# Review of an antibody Fv against a Paraburkholderia SRPBCC family protein

The binder covers a mostly helical surface on an SRPBCC family protein from Paraburkholderia, along with neighbouring strand and loop residues. This surface mixes nonpolar side chains with acidic and basic ones.

Target sequence: MATVYRDISVEAAAEDVWAALRDPANVAQVFAGVLTEARMENDVRWVTFADGTVIEERVIGVDDAHMRLAYTVGGGRFEHHHATLQVMQDSPQRCRVVWISDFKPDERIQMAEPLTDAGCAALKRNLARR

Starting Fv: VH: QITLKESGPTLVKPTQTLTLTCTVSGFSLTDYDVNWIRQPPGKALEWLGVIRISGNTRYNAAFMSRLTITKDNSKNQVVLTMNNMDPVDTATYYCARSRLLAFQIVFDYWGQGTLVTVSS VL: DIQMTQSPSSLSASVGDRVTITCKASQDIKTLLAWYQQKPGKAPKLLIYDASKRATGVPDRFSGSGYGTDFTFTISSLQPEDIATYFCQQLVSLPFTFGQGTKLEIK

Folding the sequences together gives this model.
Amino acid sequence: MATVYRDISVEAAAEDVWAALRDPANVAQVFAGVLTEARMENDVRWVTFADGTVIEERVIGVDDAHMRLAYTVGGGRFEHHHATLQVMQDSPQRCRVVWISDFKPDERIQMAEPLTDAGCAALKRNLARR
Amino acid sequence: QITLKESGPTLVKPTQTLTLTCTVSGFSLTDYDVNWIRQPPGKALEWLGVIRISGNTRYNAAFMSRLTITKDNSKNQVVLTMNNMDPVDTATYYCARSRLLAFQIVFDYWGQGTLVTVSS
Amino acid sequence: DIQMTQSPSSLSASVGDRVTITCKASQDIKTLLAWYQQKPGKAPKLLIYDASKRATGVPDRFSGSGYGTDFTFTISSLQPEDIATYFCQQLVSLPFTFGQGTKLEIK
Repeated sequence: MATVYRDISVEAAAEDVWAALRDPANVAQVFAGVLTEARMENDVRWVTFADGTVIEERVIGVDDAHMRLAYTVGGGRFEHHHATLQVMQDSPQRCRVVWISDFKPDERIQMAEPLTDAGCAALKRNLARR
Repeated sequence: QITLKESGPTLVKPTQTLTLTCTVSGFSLTDYDVNWIRQPPGKALEWLGVIRISGNTRYNAAFMSRLTITKDNSKNQVVLTMNNMDPVDTATYYCARSRLLAFQIVFDYWGQGTLVTVSS
Repeated sequence: DIQMTQSPSSLSASVGDRVTITCKASQDIKTLLAWYQQKPGKAPKLLIYDASKRATGVPDRFSGSGYGTDFTFTISSLQPEDIATYFCQQLVSLPFTFGQGTKLEIK
């Protein structure tokens, strides 16, 4: 099993960041610059990347008590994939987003790392206030 | 126009440290990874390592004890440092940008390369 | 490390000929393979990625195929400007490794 672990600081209140993340259909706005559009039907969302690539993701759950969203990437890109985004408060105006992806086969890390880093940069940029 | 250009010394003596600079234009180092690759005369290209947009690095295990890649995003520069050079390290050294395209890694733009000769 | 074995090492052909170059991986790399063109004194240029997909601006005469360990690169009708060395590269695992290249000459 390979893991991509990222912990990024966001200059915004935790509740505001969670309000944006907790709506799975809002993903294209949260990741604007990386994603261009998204469509959601039931628990599956179809996200379009800037190069036109479309990826399906199944939303596993939204846990407001822990400010945690879990999802899996489908479409045969992985043998197994599970990812979570969790908001952790640091101060009234600052939080962290902890993004963890676990997957097989381990070699998919060559794609997953640069993709996650681009996503982290987009999150910081798009969710910061003021 | 996207460009990468390698610069640095063309002649290095054995045991010395090589420092090469890759200067990039037409893209930001905050958006793309940069790789170093070399080609010894008459031999296959060898991937040396990558510095990612985050600043994290990955190195070829064969070279990692003497190889360092750093960058300065504001100067558009990626720097390769290779210690304890030997005549077998004589090669043309390239930097290349990498990205994901349809979730596949591609090295889409390369520098023209710089020949480094290691001899006494 | 994954070894990439490329053949032939050199090739001479006439304008208009169909040219075929092969690349063999020591392990299953699925489709994670690229092909490059390098002219003397110039930077390598990406032609094919993901075994069969042409990079932007690459003419139709260049194509690739294969899956797993055996890959083929084809120039359907050789042009004078295609004189170059051609390389394959696997992109499945570190270190990324390259074939030794095929030098293509006309006549």

All structures and binding outcomes here are computational predictions, and none comes from an assay. Numbering runs sequentially along each chain and follows no antibody scheme. Binder residues are marked VH or VL, and unmarked residues belong to the target. Each design is made from and compared with the template, the best design so far.

1. Following VL Leu32Phe, the target is predicted to be bound worse than by the template. The CDR-L1 leucine only grazes target Arg108, and phenylalanine finds no lasting contact. VL Lys30 also comes near Arg108, so repulsion between positive charges may contribute. Leucine stays.

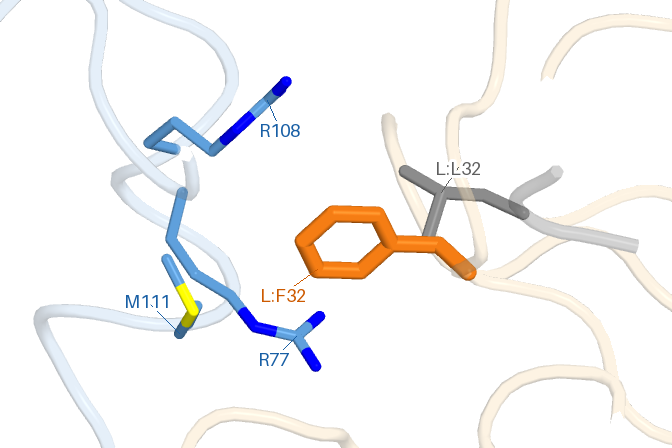
VL Leu32Phe is shown with the old side chain in gray, the new one in orange, and target Arg77, Arg108 and Met111 in blue. These views use one predicted model apiece and draw its polar contacts as dashes; the text goes by what most predictions agree on, which may be fewer bonds.

2. VH Leu100Asp renders the binder far less potent in predicted binding. This CDR-H3 leucine rests against Met111, Pro114 and Leu115 on the target helix, whereas the aspartate design cannot be placed reliably. Burying a carboxylate on this nonpolar patch is probably costly, and leucine is retained.

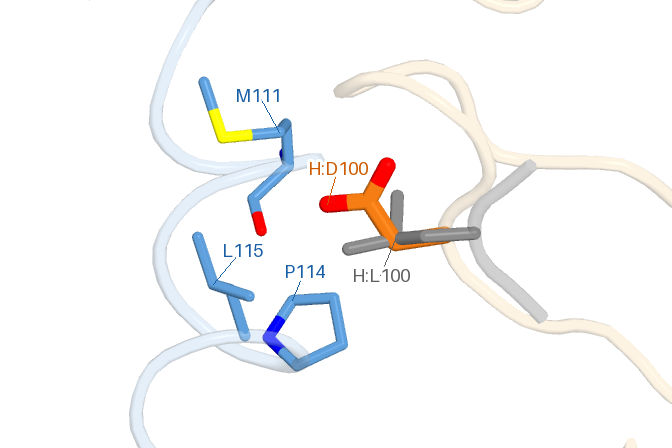
VH Leu100Asp is overlaid on the template pose beside target Met111, Pro114 and Leu115.

3. With VH Ile105Ser in place, computed binding stays about level. The CDR-H3 isoleucine lies against target Gln110, while the smaller serine only brushes Gln110 and Pro114. VL Ser93 gains contact with Glu107 and VH Leu100 loses contact with Met111, so gains and losses may offset each other. The template keeps isoleucine.

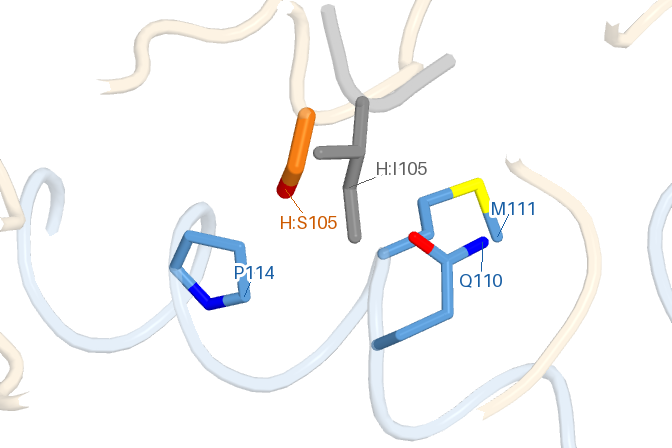
VH Ile105Ser is shown with target Gln110, Met111 and Pro114.

4. Swap in VH Leu100Tyr and the Fv ends up a much weaker predicted binder. Leucine's fit against target Met111, Pro114 and Leu115 gives way to an uncertain binding mode. Taken with aspartate, tyrosine suggests that the patch prefers a nonpolar side chain of moderate size. Leucine remains.

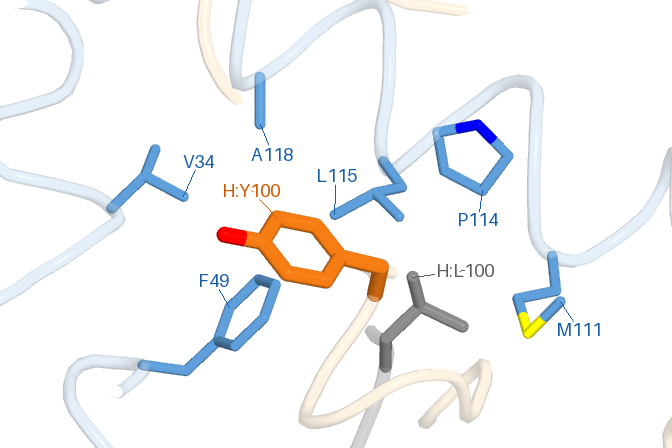
VH Leu100Tyr is shown among target residues including Phe49, Met111, Pro114 and Leu115.

5. Following VH Arg58Asn, the target is expected to be bound far worse. The CDR-H2 arginine forms a salt bridge with target Glu113, and the asparagine design has no dependable placement. A short, neutral amide presumably cannot replace that charge pairing, so the template is unchanged.

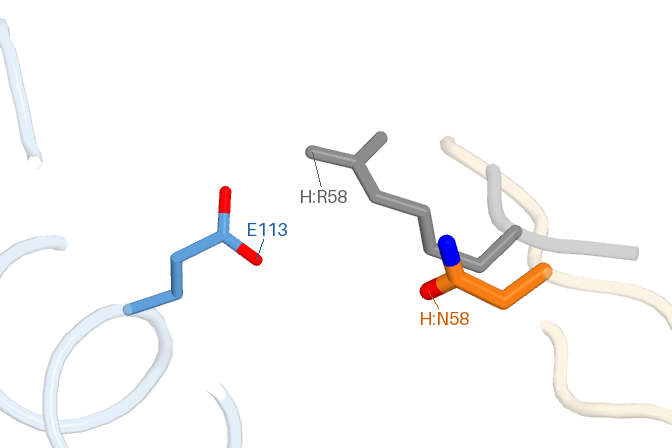
VH Arg58Asn is shown with target Glu113.

6. VH Arg52Ser renders the binder much less potent in the model. This CDR-H2 arginine also pairs with target Glu113. With serine the complex is poorly defined, plausibly because serine has neither the reach nor the charge for a salt bridge. Arginine stays.

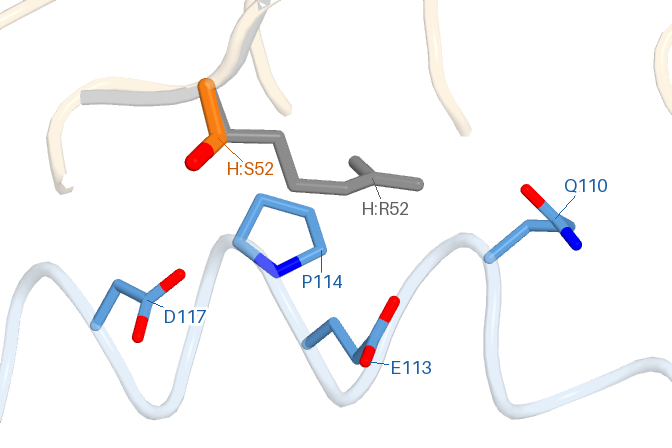
VH Arg52Ser is overlaid on the template pose near target Gln110, Glu113, Pro114 and Asp117.

7. With VH Arg58Lys in place, predicted binding rises. Lysine preserves the positive charge and the salt bridge to target Glu113, while VH Phe103 loses its contact with Thr53. The retained charge probably makes lysine acceptable, but the contacts do not explain the gain. VH Lys58 enters the template.

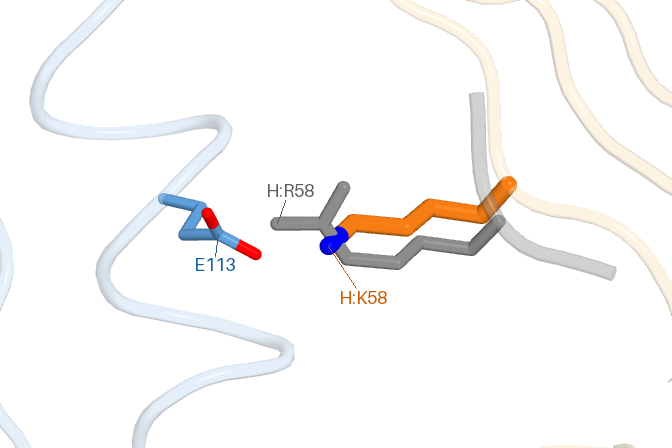
VH Arg58Lys is shown with target Glu113.

8. Swap in VH Lys58Glu and VH Ile105Pro, and modelled binding ends up far weaker. The template residues pair with target Glu113 and lie against Gln110, respectively, but this design yields no reliable complex. Glutamate may repel Glu113, and proline may distort CDR-H3. Their effects cannot be separated, and neither is kept.

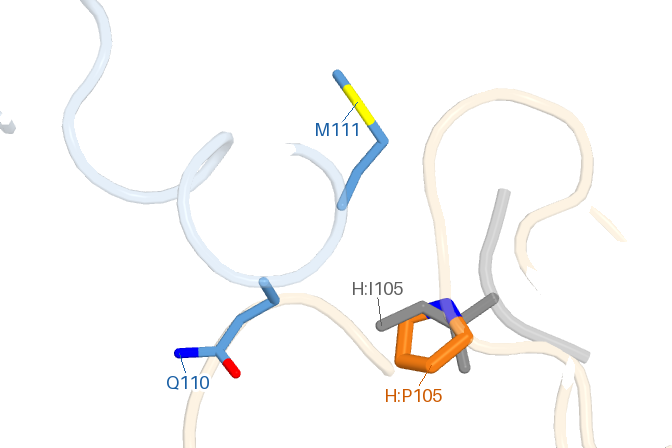
VH Ile105Pro is overlaid on the template pose beside target Gln110 and Met111.

9. Following VH Arg52Tyr, the target is predicted to be bound much less well. Arginine bridges to target Glu113, whereas the tyrosine design has no clear position on the target. Tyrosine is large and serine small, so their shared lack of positive charge is the likely problem. Arginine is retained.

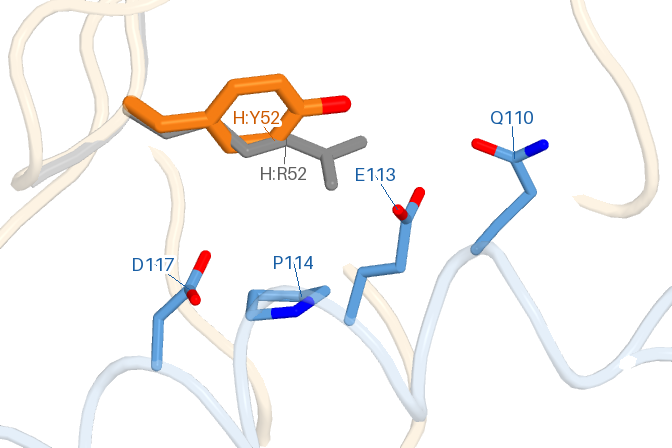
VH Arg52Tyr is overlaid on the template pose near target Gln110, Glu113, Pro114 and Asp117.

10. VL Val92Asn renders the binder far less potent in computed binding. In the template, this CDR-L3 valine sits against target Glu107. The asparagine model is too uncertain to assign contacts, but a polar amide may fit the carbon portion of Glu107 less well than valine does. Valine stays.

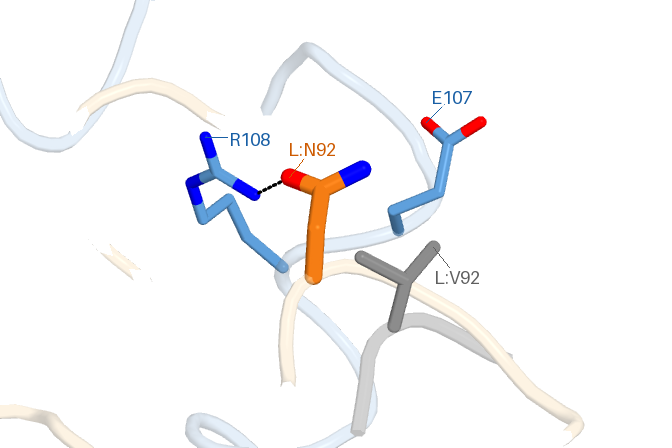
VL Val92Asn is shown with target Glu107 and Arg108.

11. With VH Ala102Asn in place, modelled binding rises. The CDR-H3 alanine makes a backbone hydrogen bond to target Asp51. Asparagine keeps it and adds backbone and side-chain hydrogen bonding to the loop residue Arg77. These bonds likely outweigh any repulsion from VH Arg52, which now lies near target Arg6. VH Asn102 joins the template.

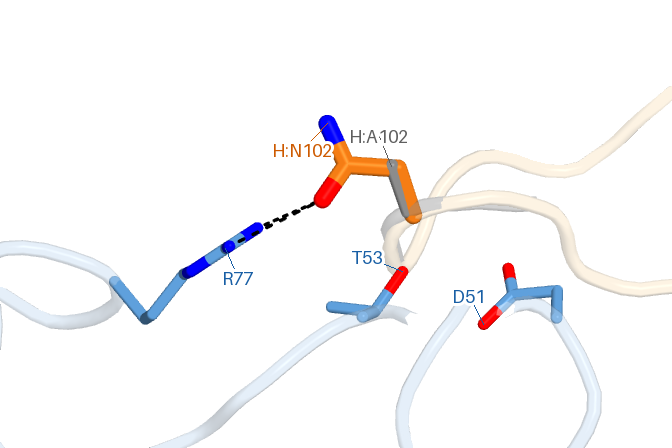
VH Ala102Asn is shown with target Asp51, Thr53 and Arg77.

12. Swap in VL Val92Glu and the Fv is expected to end up a far weaker binder. Like valine, glutamate touches target Glu107, and it adds a salt bridge to Arg108, but it also sets a negative charge beside Glu107. Elsewhere, VL Lys30 approaches Arg108, VH Phe103 meets Arg77, and VH Arg52 moves away from Arg6 and loses its close packing with Glu113. Both replacements at this position point to a preference for a compact nonpolar residue, and valine remains.

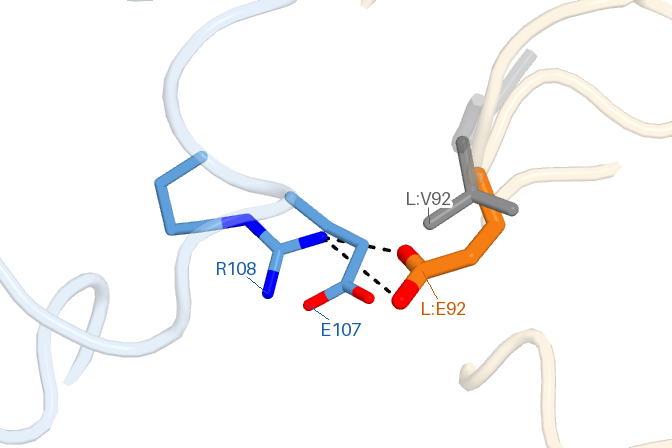
VL Val92Glu is shown with target Glu107 and Arg108.

13. Following VH Arg52Tyr on the updated template, the target is again predicted to be bound far worse. Arginine here both leans on and pairs with target Glu113, while the tyrosine design has no trustworthy placement. Relieving the like-charge approach to Arg6 apparently cannot repay the loss of the salt bridge. Arginine stays.

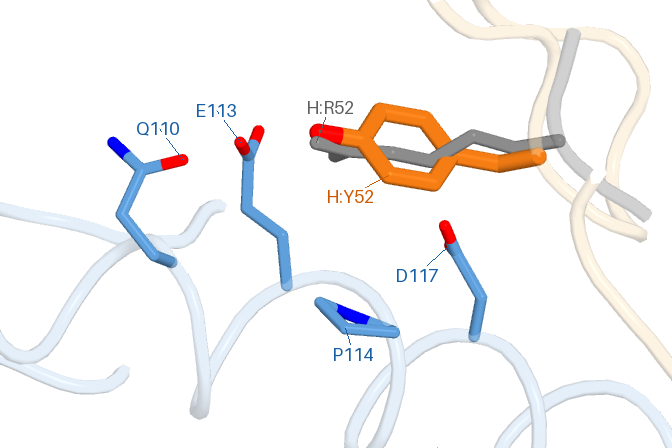
VH Arg52Tyr is shown with target Gln110, Glu113, Pro114 and Asp117.

14. VH Leu101Ser and VH Phe103Val together render the binder much less potent in the model. In the template's CDR-H3, the leucine contacts target Asp51, and the phenylalanine nestles among Phe49, Ile55, Met111 and Leu115. The new complex is ill defined. Both side chains shrink, so lost packing is plausible, though neither can be singled out. Both replacements are dropped.

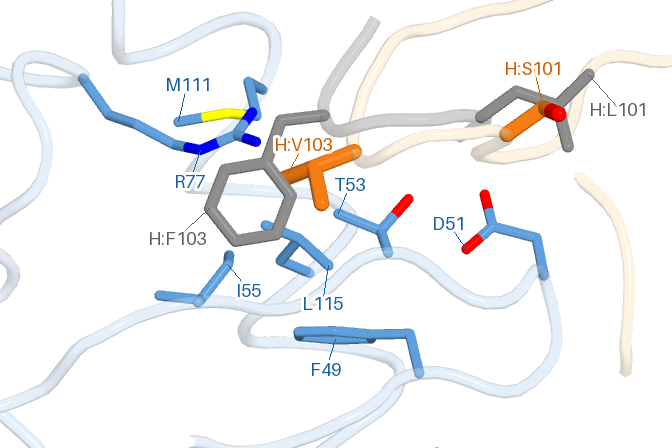
VH Leu101Ser and VH Phe103Val are shown with target residues including Phe49, Asp51, Ile55, Met111 and Leu115.

15. With VH Lys58Asp in place, computed binding falls steeply. The salt bridge to target Glu113 becomes an encounter between negative charges, the likely cause. VH Arg52 also loses its close packing with Glu113 and leaves Arg6. A new hydrogen bond from VH Asn102 to Thr53 and contact between VH Phe103 and Arg77 apparently do not compensate. Lysine is retained.

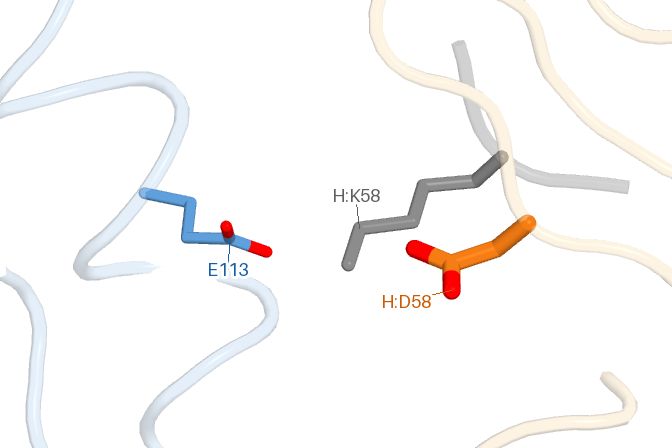
VH Lys58Asp is shown with target Glu113.

16. Swap in VH Ser54Asn and VH Phe103Leu, and the Fv ends up a stronger predicted binder. In CDR-H2, serine scarcely reaches target Asp117, while the longer asparagine hydrogen-bonds to it. Leucine keeps phenylalanine's contacts with Phe49, Ile55, Met111 and Leu115 and adds Arg77, suggesting that this patch does not require an aromatic ring. Either replacement or both could supply the gain, and both enter the template.

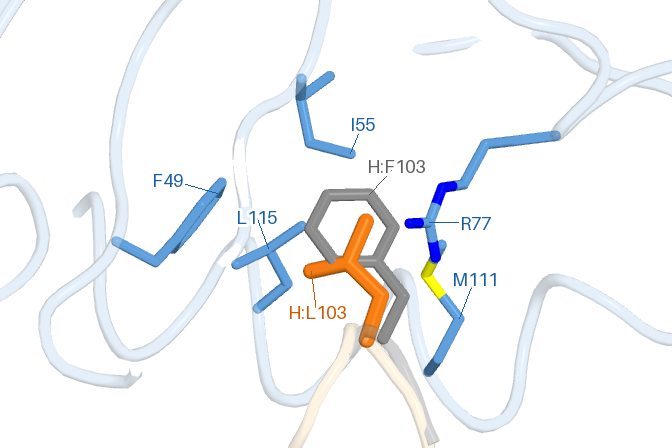
VH Phe103Leu is shown with target Phe49, Ile55, Arg77, Met111 and Leu115.

17. Following VH Arg52Glu and VH Ile105Gln, the target is expected to be bound far worse. The template residues engage target Glu113 and Gln110, respectively, and the new design cannot be positioned with confidence. Charge reversal beside Glu113 fits the earlier losses at VH position 52, but the glutamine may also contribute. Neither is carried forward.

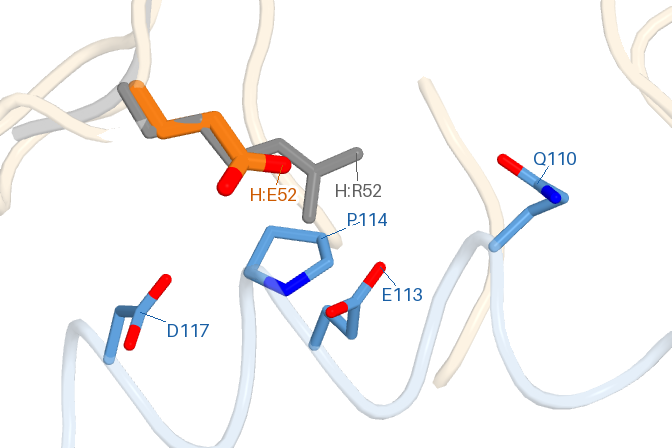
VH Arg52Glu is overlaid on the template pose near target Gln110, Glu113, Pro114 and Asp117.

Design 16 is the best overall, carrying VH Ser54Asn, VH Arg58Lys, VH Ala102Asn and VH Phe103Leu with VL unchanged. It is predicted to bind far better than the starting Fv, and its interface is modelled with confidence.

Final Fv: VH: QITLKESGPTLVKPTQTLTLTCTVSGFSLTDYDVNWIRQPPGKALEWLGVIRINGNTKYNAAFMSRLTITKDNSKNQVVLTMNNMDPVDTATYYCARSRLLNLQIVFDYWGQGTLVTVSS VL: DIQMTQSPSSLSASVGDRVTITCKASQDIKTLLAWYQQKPGKAPKLLIYDASKRATGVPDRFSGSGYGTDFTFTISSLQPEDIATYFCQQLVSLPFTFGQGTKLEIK

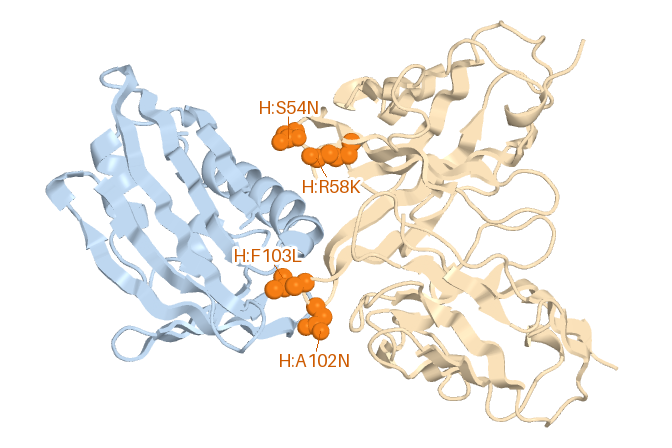
The whole final complex shows the target in pale blue, the binder in pale orange, and side chains that differ from the start as orange spheres.

Against this target, the predictions favor positive charges facing Glu113, supplied by VH Arg52 and VH Lys58. They also favor nonpolar CDR-H3 side chains, with VH Leu100 on Met111, Pro114 and Leu115, and leucine or phenylalanine at VH position 103 between the helix and the strand residues Phe49 and Ile55.

Around this core, they favor VH Asn102 for hydrogen bonding to Asp51 and Arg77, and compact VL Val92 against Glu107. VH Asn54 offers a hydrogen bond to Asp117, although its benefit is not isolated. VH Ile53, VH Leu101 and VL Leu94 add packing whose individual value is untested, and VH position 105 accepts serine about as well as isoleucine.

The predictions argue against neutral or acidic residues at VH positions 52 and 58, aspartate or tyrosine at VH position 100, asparagine or glutamate at VL position 92, phenylalanine at VL position 32, and the combination of serine and valine at VH positions 101 and 103.